# Mutating a minibinder against IMP dehydrogenase

The target was IMP dehydrogenase from the Bacillus cereus group.

Target sequence: AEDTITVSELKKGDIVRVYEETKDGEAIATAKAETFAEEKTEAIIKKADLLKTTGGTVYVSVQSENELESARTAVKYESQVTAAPVAGNIVVLNNDGADDIVRVTGLTAGDKVSVYNEETVEEAIGTATVAENKTAVNVVIPQLGEAAGKIYVSVTKVNKDESKRVVINYIAE

Starting binder: QPPDEDPYEIILLIEPRPGRPQWTFFRRERGPDGRPVPVFLAVATTPEERRRARREVERAIREARRRRRRRR

The two are predicted to dock like this:
């Protein structure tokens, strides 16, 4: 799919330039502002691989007719992938004779936590979503047994891709 | 006599992937040498945040326009 940068509230004929650096270098994309509806004049850039999925910064300038090119302004954009959870915010609560609990803190309402028993398996052994007005969640998982082992924990924020899985070692009962 | 020119603004919409947009709002100001200098105003990543940010930007522009008229 193509990435899109649209710059609005321009004057017809304005030139928008997108750069990877604050100065020097060639523009990686350019577009001329056109008027599409009454009072809506914008420049539209559509280009594959224009923006990084891991986030970053692009620098944008505008040049009106008979004027110098503007200063380049930094436009920071977020990663499309959820940051991995912090291991220190994950606790395994190993219950006698009952399902075990994985508690994850430092979250935001709507975050989904997934717990896996292997690094690459498709199916989680438990999931839970952080409730409104909460910053933590308990994930119910099948009893882990008496031996020490590993679980793998990911977080998926609303409108982002699932994070990498963090390995959590748990001790024997 | 034509009215004084209103402050410029730039609305930057970055859509790194379909369905995952980011809206970044700027206002252009003039530096001491007359060169346009973009000034950051807001960023939004949800439609609700975008509507809120747009209202704030529009309010600020209307206020700036009213202040310029009063000085006349």
């Amino acid at each position: 799919a193509e990435d899109t940068i649209t710059v609005s509230e321009l004057k017809k004929g304005d030139i928008v330039r997108v750069y990877e650096e604050t100065k020097d270098g060639e523009a990686i994309a350019t577009a001329k502002a056109e008027t599409f509806a009454e009072e809506k004049t914008e420049a539209i850039i559509k280009k594959a691989d224009l923006l990084k999925t891991t986030g970053g910064t692009v620098y944008v300038s505008v040049q009106s007719e008979n004027e110098l090119e503007s200063a380049r302004t930094a436009v920071k954009y977020e990663s499309q992938v959820t940051a991995a959870p912090v291991a220190g915010n994950i606790v395994v609560l190993n219950n006698d004779g009952a399902d075990d609990i994985v508690r994850v803190t430092g979250l935001t309402a709507g975050d989904k936590v997934s717990v896996y028993n292997e690094e690459t398996v498709e199916e989680a052994i438990g999931t839970a979503t952080v409730a409104e007005n909460k910053t933590a969640v308990n994930v119910v998982i099948p009893q882990l047994g008496e031996a020490a082992g590993k679980i793998y924990v990911s977080v998926t924020k609303v409108n982002k891709d699932e994070s990498k899985r963090v390995v959590i070692n748990y001790i024997a009962e | 006599q034509p009215p004084d020119e209103d402050p410029y603004e730039i609305i930057l919409l970055i859509e790194p992937r379909p369905g995952r947009p980011q809206w970044t709002f700027f206002r252009r100001e003039r530096g001491p040498d007359g060169r346009p200098v973009p000034v950051f105003l807001a960023v939004a990543t949800t439609p609700e945040e975008r509507r809120r940010a747009r209202r704030e930007v529009e309010r600020a522009i209307r206020e700036a326009r009213r202040r310029r008229r009063r000085r006349r």

Every structure and outcome here reflects a computer prediction, and none was measured in a laboratory.

## E9Y+R35T

Swapping in E9Y+R35T left a weaker predicted binder. On the binder's third strand, Arg35 had hydrogen-bonded to the backbone of target Glu69 and Ser70. Threonine still touched Ser70 but lost both bonds, probably for lack of reach. On the first strand, binder Tyr9 lay against target Glu9, as glutamate had. The lost bonds offered a plausible explanation, though neither mutation was tested alone.

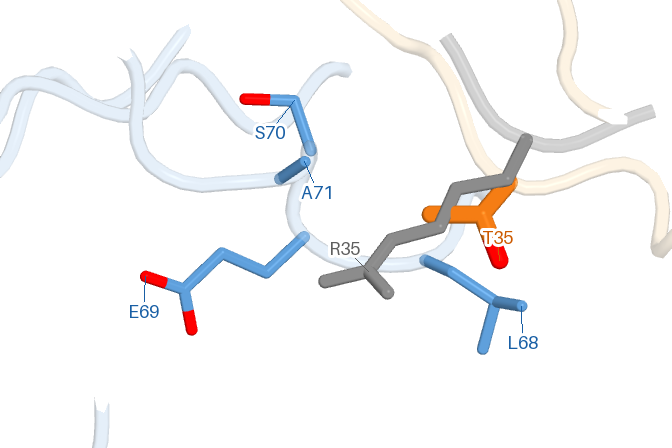
R35T beside target Glu69, Ser70 and Ala71, with the old side chain gray, the new one orange and target residues blue. Only one of the repeated predictions is pictured each time, with dashes for its possible hydrogen bonds; the discussion ignores those that don't recur across predictions.

## P16L+R35K

When P16L+R35K was introduced, the predicted complex was far weaker. Binder Pro16, in a loop, had only grazed target Asp3, Leu51 and Gln80. Leucine removed proline's backbone constraint, while lysine kept the charge of binder Arg35 without its branched hydrogen-bonding group. The mutant could not be placed reliably, so the cause remained unclear.

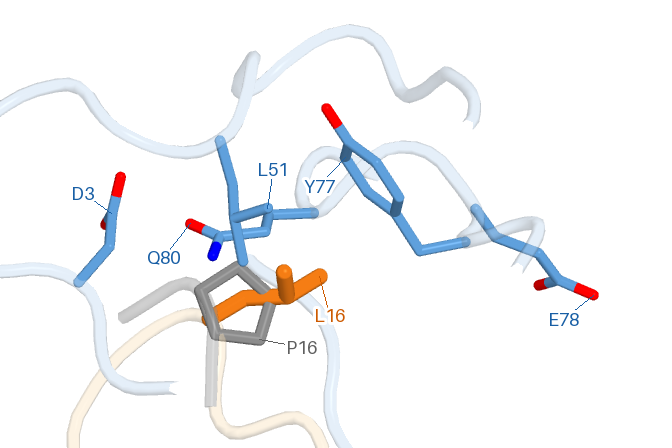
P16L near target Asp3, Leu51 and Gln80.

## I11Y+E15W

The binder received I11Y+E15W, and predicted binding declined steeply. Both positions lay on its first strand, where Ile11 and Glu15 had paired backbone to backbone with target Ser8 and Thr4, respectively. No dependable arrangement emerged for the mutant. Large aromatic rings may have disturbed this pairing, even though it used only main-chain atoms.

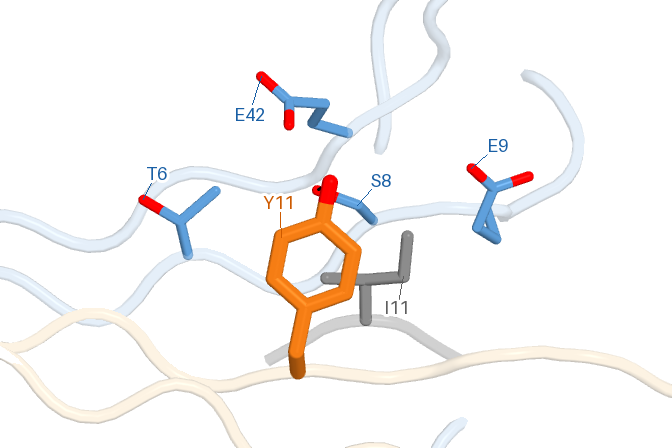
I11Y near target Thr6, Ser8 and Glu9.

## E15N+F26H

Swapping in E15N+F26H made the modelled binding much weaker. On the binder's second strand, Phe26 had rested on target Thr73 and Val75, a surface that may suit polar histidine less well. Asparagine could in principle have kept binder Glu15's backbone bond to target Thr4, but the mutant's placement was too uncertain to tell.

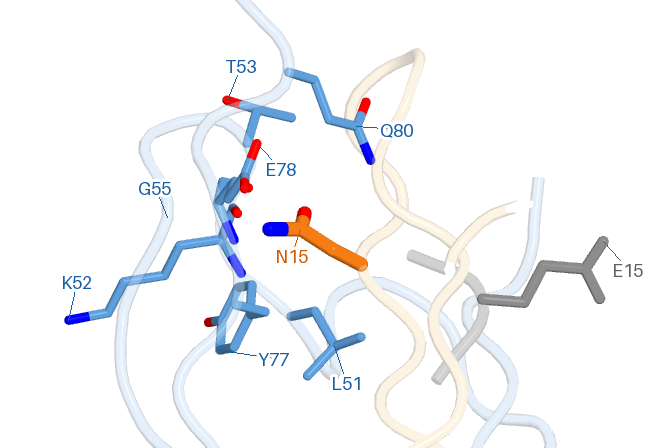
E15N overlaid on the parent's pose, with target Leu51, Lys52, Thr53 and Tyr77.

## E9K+F26V

With E9K+F26V, the computed complex was far weaker. Binder Glu9 had touched target Glu9, so lysine offered an attractive charge on paper. Valine, however, removed the binder ring that covered target Thr73 and Val75. That loss may have outweighed any electrostatic gain, but there was no trustworthy structure to check.

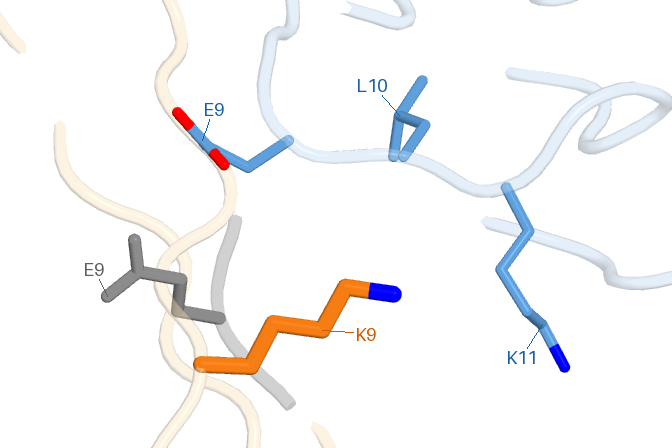
E9K beside target Glu9, Leu10 and Lys11.

## E9F+Q22I

The change to E9F+Q22I brought a large decline in predicted binding. Gln22, on the binder's second strand, had hydrogen-bonded to the backbone of target Lys76 and leaned on target Tyr77. Isoleucine's side chain could offer no such bond, and phenylalanine put a nonpolar ring at a position facing acidic target Glu9. Either might explain why no clear binding mode was found.

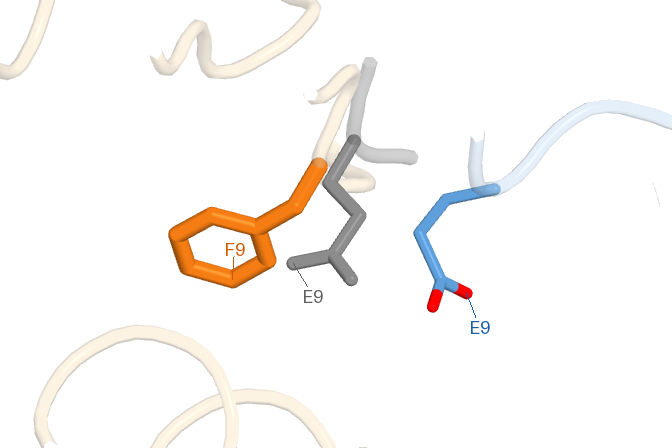
E9F beside target Glu9.

## I11H+R17Q

Swapping in I11H+R17Q left a much weaker predicted binder. Binder Ile11 had lain against target Glu9, while Arg17 in the binder's loop had touched target Thr53 and hydrogen-bonded to target Gln80. Histidine favors strands less than isoleucine does, and glutamine is shorter than arginine and uncharged. With the new contacts unresolved, these were only possible causes. The starting binder remained the parent sequence.

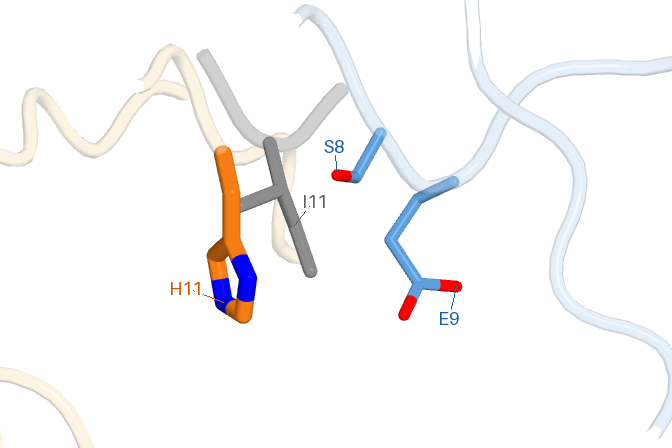
I11H beside target Ser8 and Glu9.

## P16R+P36A

When P16R+P36A was introduced, the predicted complex was tighter. Where proline had hardly reached the target, binder Arg16 formed a salt bridge with target Asp3 and hydrogen-bonded to the backbone of target Leu51 and Lys52. It also nestled against target Leu51, Tyr77 and Gln80. Arginine suits such mixed sites, having a long hydrocarbon stem and a charged tip that donates hydrogen bonds.

Binder Ala36 preserved proline's contact with target Ser70 and its backbone bond to target Ala71. Arg16 was therefore the likelier contributor, although no mutant isolated it. Both mutations entered the parent sequence.

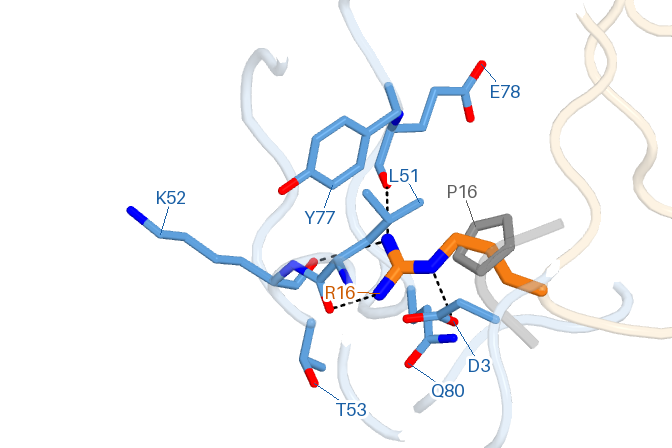
P16R among target Asp3, Leu51, Lys52, Tyr77 and Gln80.

## R17W+R20G

The binder next received R17W+R20G, and expected binding fell sharply. In the parent's loop, Arg17 and Arg20 had formed salt bridges with target Asp161 and Glu78, respectively. Binder Arg20 had also bonded to the backbone of target Val158, despite sitting near positively charged target Lys160. The mutant had no well-defined placement, perhaps because it lost both charges while glycine loosened the loop.

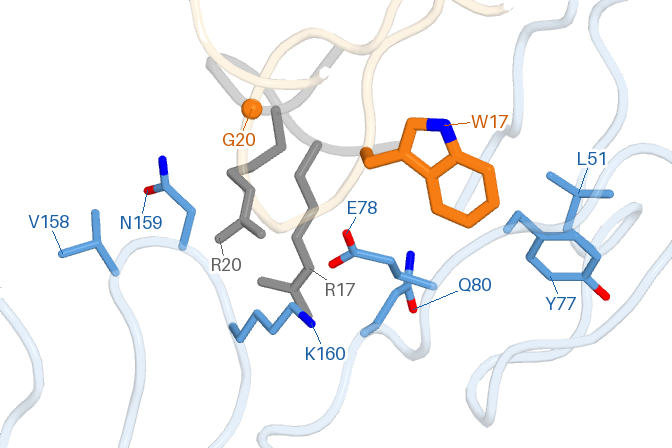
R17W+R20G overlaid on the parent's pose, with target Glu78, Gln80, Val158 and Lys160.

## Y8R+L12I

Swapping in Y8R+L12I gave a stronger predicted binder. On the binder's first strand, Ile12 kept leucine's hydrophobic contacts with target Val7, Val60 and Val75 but lost target Ile5. Binder Tyr8 had only brushed the target, and arginine brought a like charge near target Lys11. These local contacts did not explain the gain.

Farther away, binder Arg16, Arg17 and Pro18 gained hydrogen bonds to target Gln80, which may have helped, although the salt bridge to target Asp161 disappeared. Both mutations were carried forward.

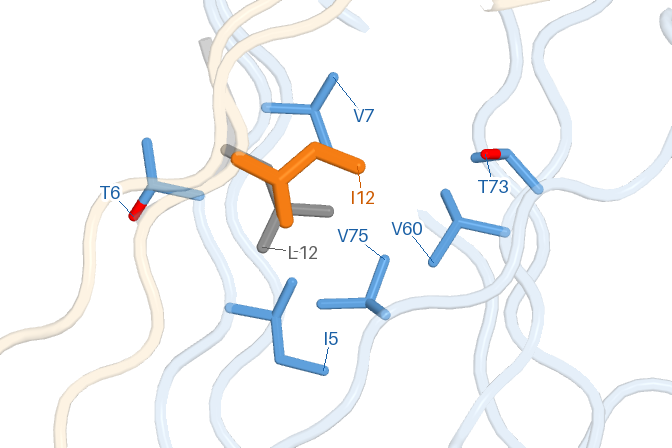
L12I among target Ile5, Val7, Val60 and Val75.

## E15P+E48A

With E15P+E48A, the modelled complex was far weaker. Binder Glu15 had paired with the backbone of target Thr4, whereas Glu48, on the binder's helix, had no consistent target contact. Proline lacks a backbone amide hydrogen and fits strands poorly, making it a reasonable suspect. The mutant's geometry was uncertain, however, and an indirect effect through the helix remained possible.

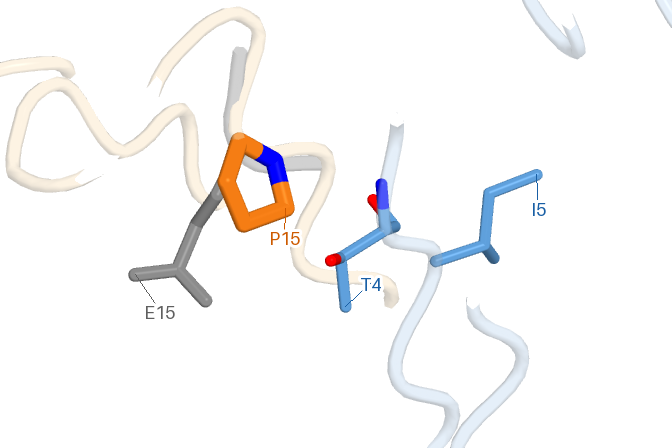
E15P beside target Thr4 and Ile5.

## I14M+G19A

The change to I14M+G19A produced a steep decline in predicted binding. On the binder's first strand, Ile14 had touched target Leu51, and methionine also reached target Ile5, Val75 and Tyr77. In the binder's loop, however, Ala19 lost glycine's backbone bond to target Asn159, Arg16 lost its salt bridge to target Asp3, and Pro18 lost its bond to target Gln80. Wider hydrophobic contact apparently could not compensate for a disturbed loop, whichever mutation disturbed it.

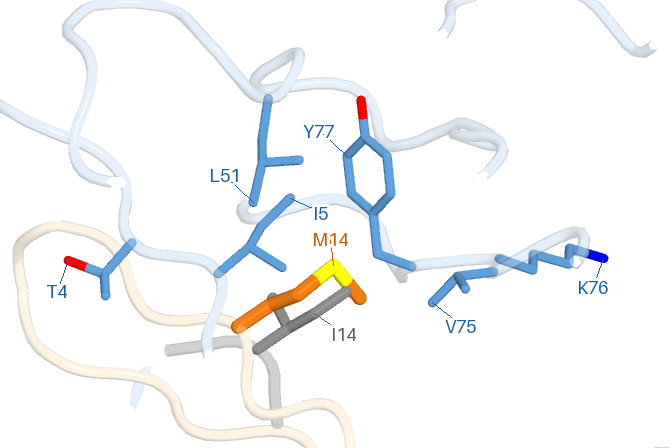
I14M among target Ile5, Leu51, Val75 and Tyr77.

## R16L+R20G

Swapping in R16L+R20G left the binder far weaker in the prediction. Leucine could not reproduce binder Arg16's polar bonds to target Asp3, Leu51, Lys52 and Gln80, and glycine removed the side chain that bridged to target Glu78. No credible docking emerged, consistent with a need for the loop's polar contacts, its shape, or both.

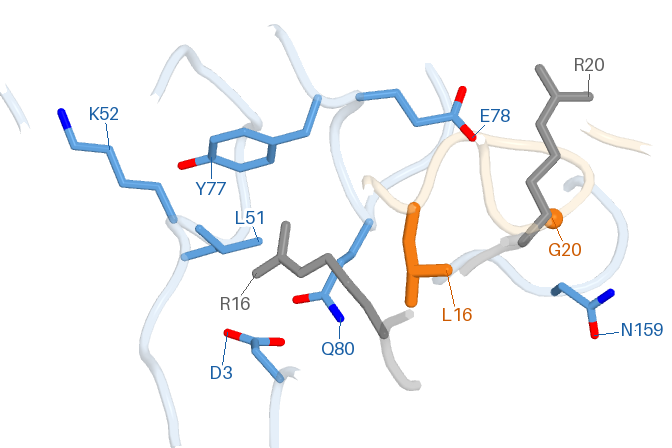
R16L+R20G overlaid on the parent's pose, with target Asp3, Leu51, Glu78 and Gln80.

## I12M+R20P

When I12M+R20P was introduced, the predicted complex was about as tight as before. Binder Met12 kept isoleucine's contacts and added target Ile5, while binder Pro20 gave up the salt bridge to target Glu78. Elsewhere, binder Glu5 gained a salt bridge with target Lys11, and binder Ala36 lost its backbone bond to target Ala71. Gains and losses seemed to cancel, suggesting that the Glu78 bridge was replaceable. The parent sequence stayed unchanged.

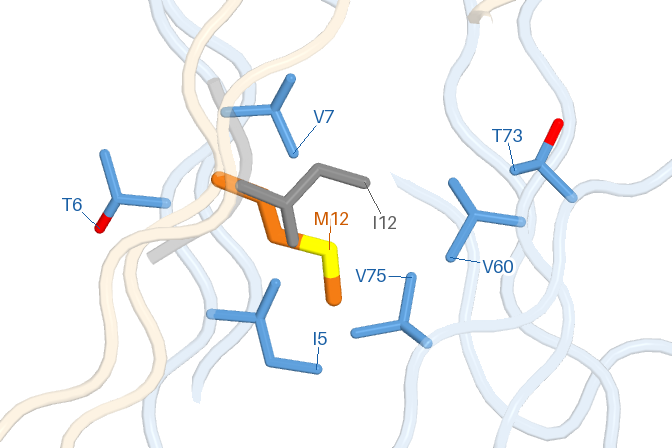
I12M among target Ile5, Val7, Val60 and Val75.

## E9A+A36E

The binder received E9A+A36E, and predicted binding improved. Binder Glu9 had sat close to the like charge of target Glu9, which alanine scarcely contacted. Binder Arg28 gained a hydrogen bond to that target residue's backbone, and binder Glu36 retained alanine's contacts with target Ser70 and Ala71.

Relief of repulsion may have helped, but tyrosine, lysine and phenylalanine had also removed the acid in mutants that fared worse. Their bulk or their accompanying mutations could account for the difference. Both mutations were kept.

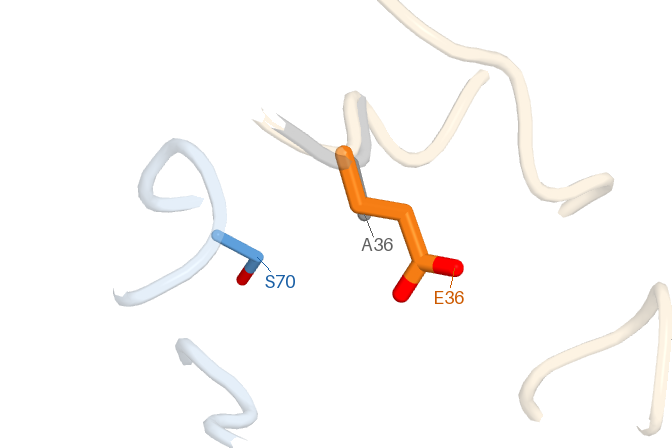
A36E beside target Ser70.

## The resulting design

The best design overall carried Y8R+E9A+L12I+P16R+P36E relative to the start. It was predicted to bind far better, and its interface was modelled with confidence.

Final binder: QPPDEDPRAIIILIERRPGRPQWTFFRRERGPDGREVPVFLAVATTPEERRRARREVERAIREARRRRRRRR

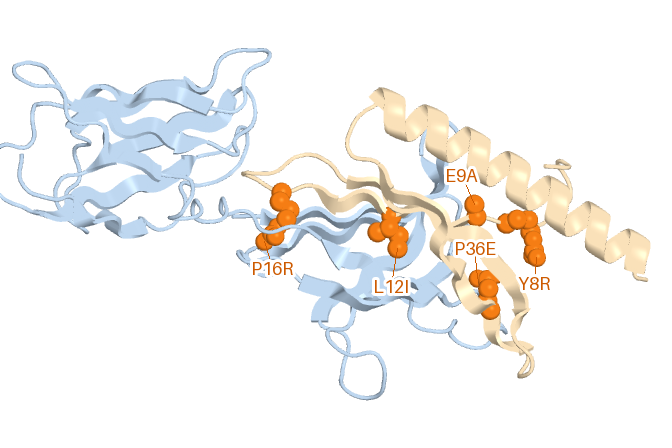
The whole final complex, with the target pale blue, the binder pale orange and side chains that differ from the start as orange spheres.

## What this target wants from a binder

The predictions favored a first strand in which binder Ile11, Leu13 and Glu15 paired with the backbone of target Ser8, Thr6 and Thr4. They also favored an aliphatic side chain at binder position 12 against target Val7, Val60 and Val75, with binder Phe26 covering target Thr73 and Val75.

In the loop, the favored binders had a long, positively charged donor, Arg16, reaching target Asp3 and nearby backbone, and the best kept Gly19 bonded to target Asn159. Binder Gln22 and Arg35 supplied hydrogen bonds to the backbone of target Lys76 and Glu69. A small neutral residue appeared to suit binder position 9, while position 36 kept its backbone bond with proline, alanine or glutamate.

The predictions disfavored mutants that replaced binder Ile11, Glu15, Arg17, Phe26 or Arg35, or put leucine at 16 or glycine at 20. They also disfavored extra hydrophobic contact that came with the loss of the loop's bonds to target Asp3, Gln80 and Asn159. Because mutations always came in pairs, each preference for a single position remained an inference.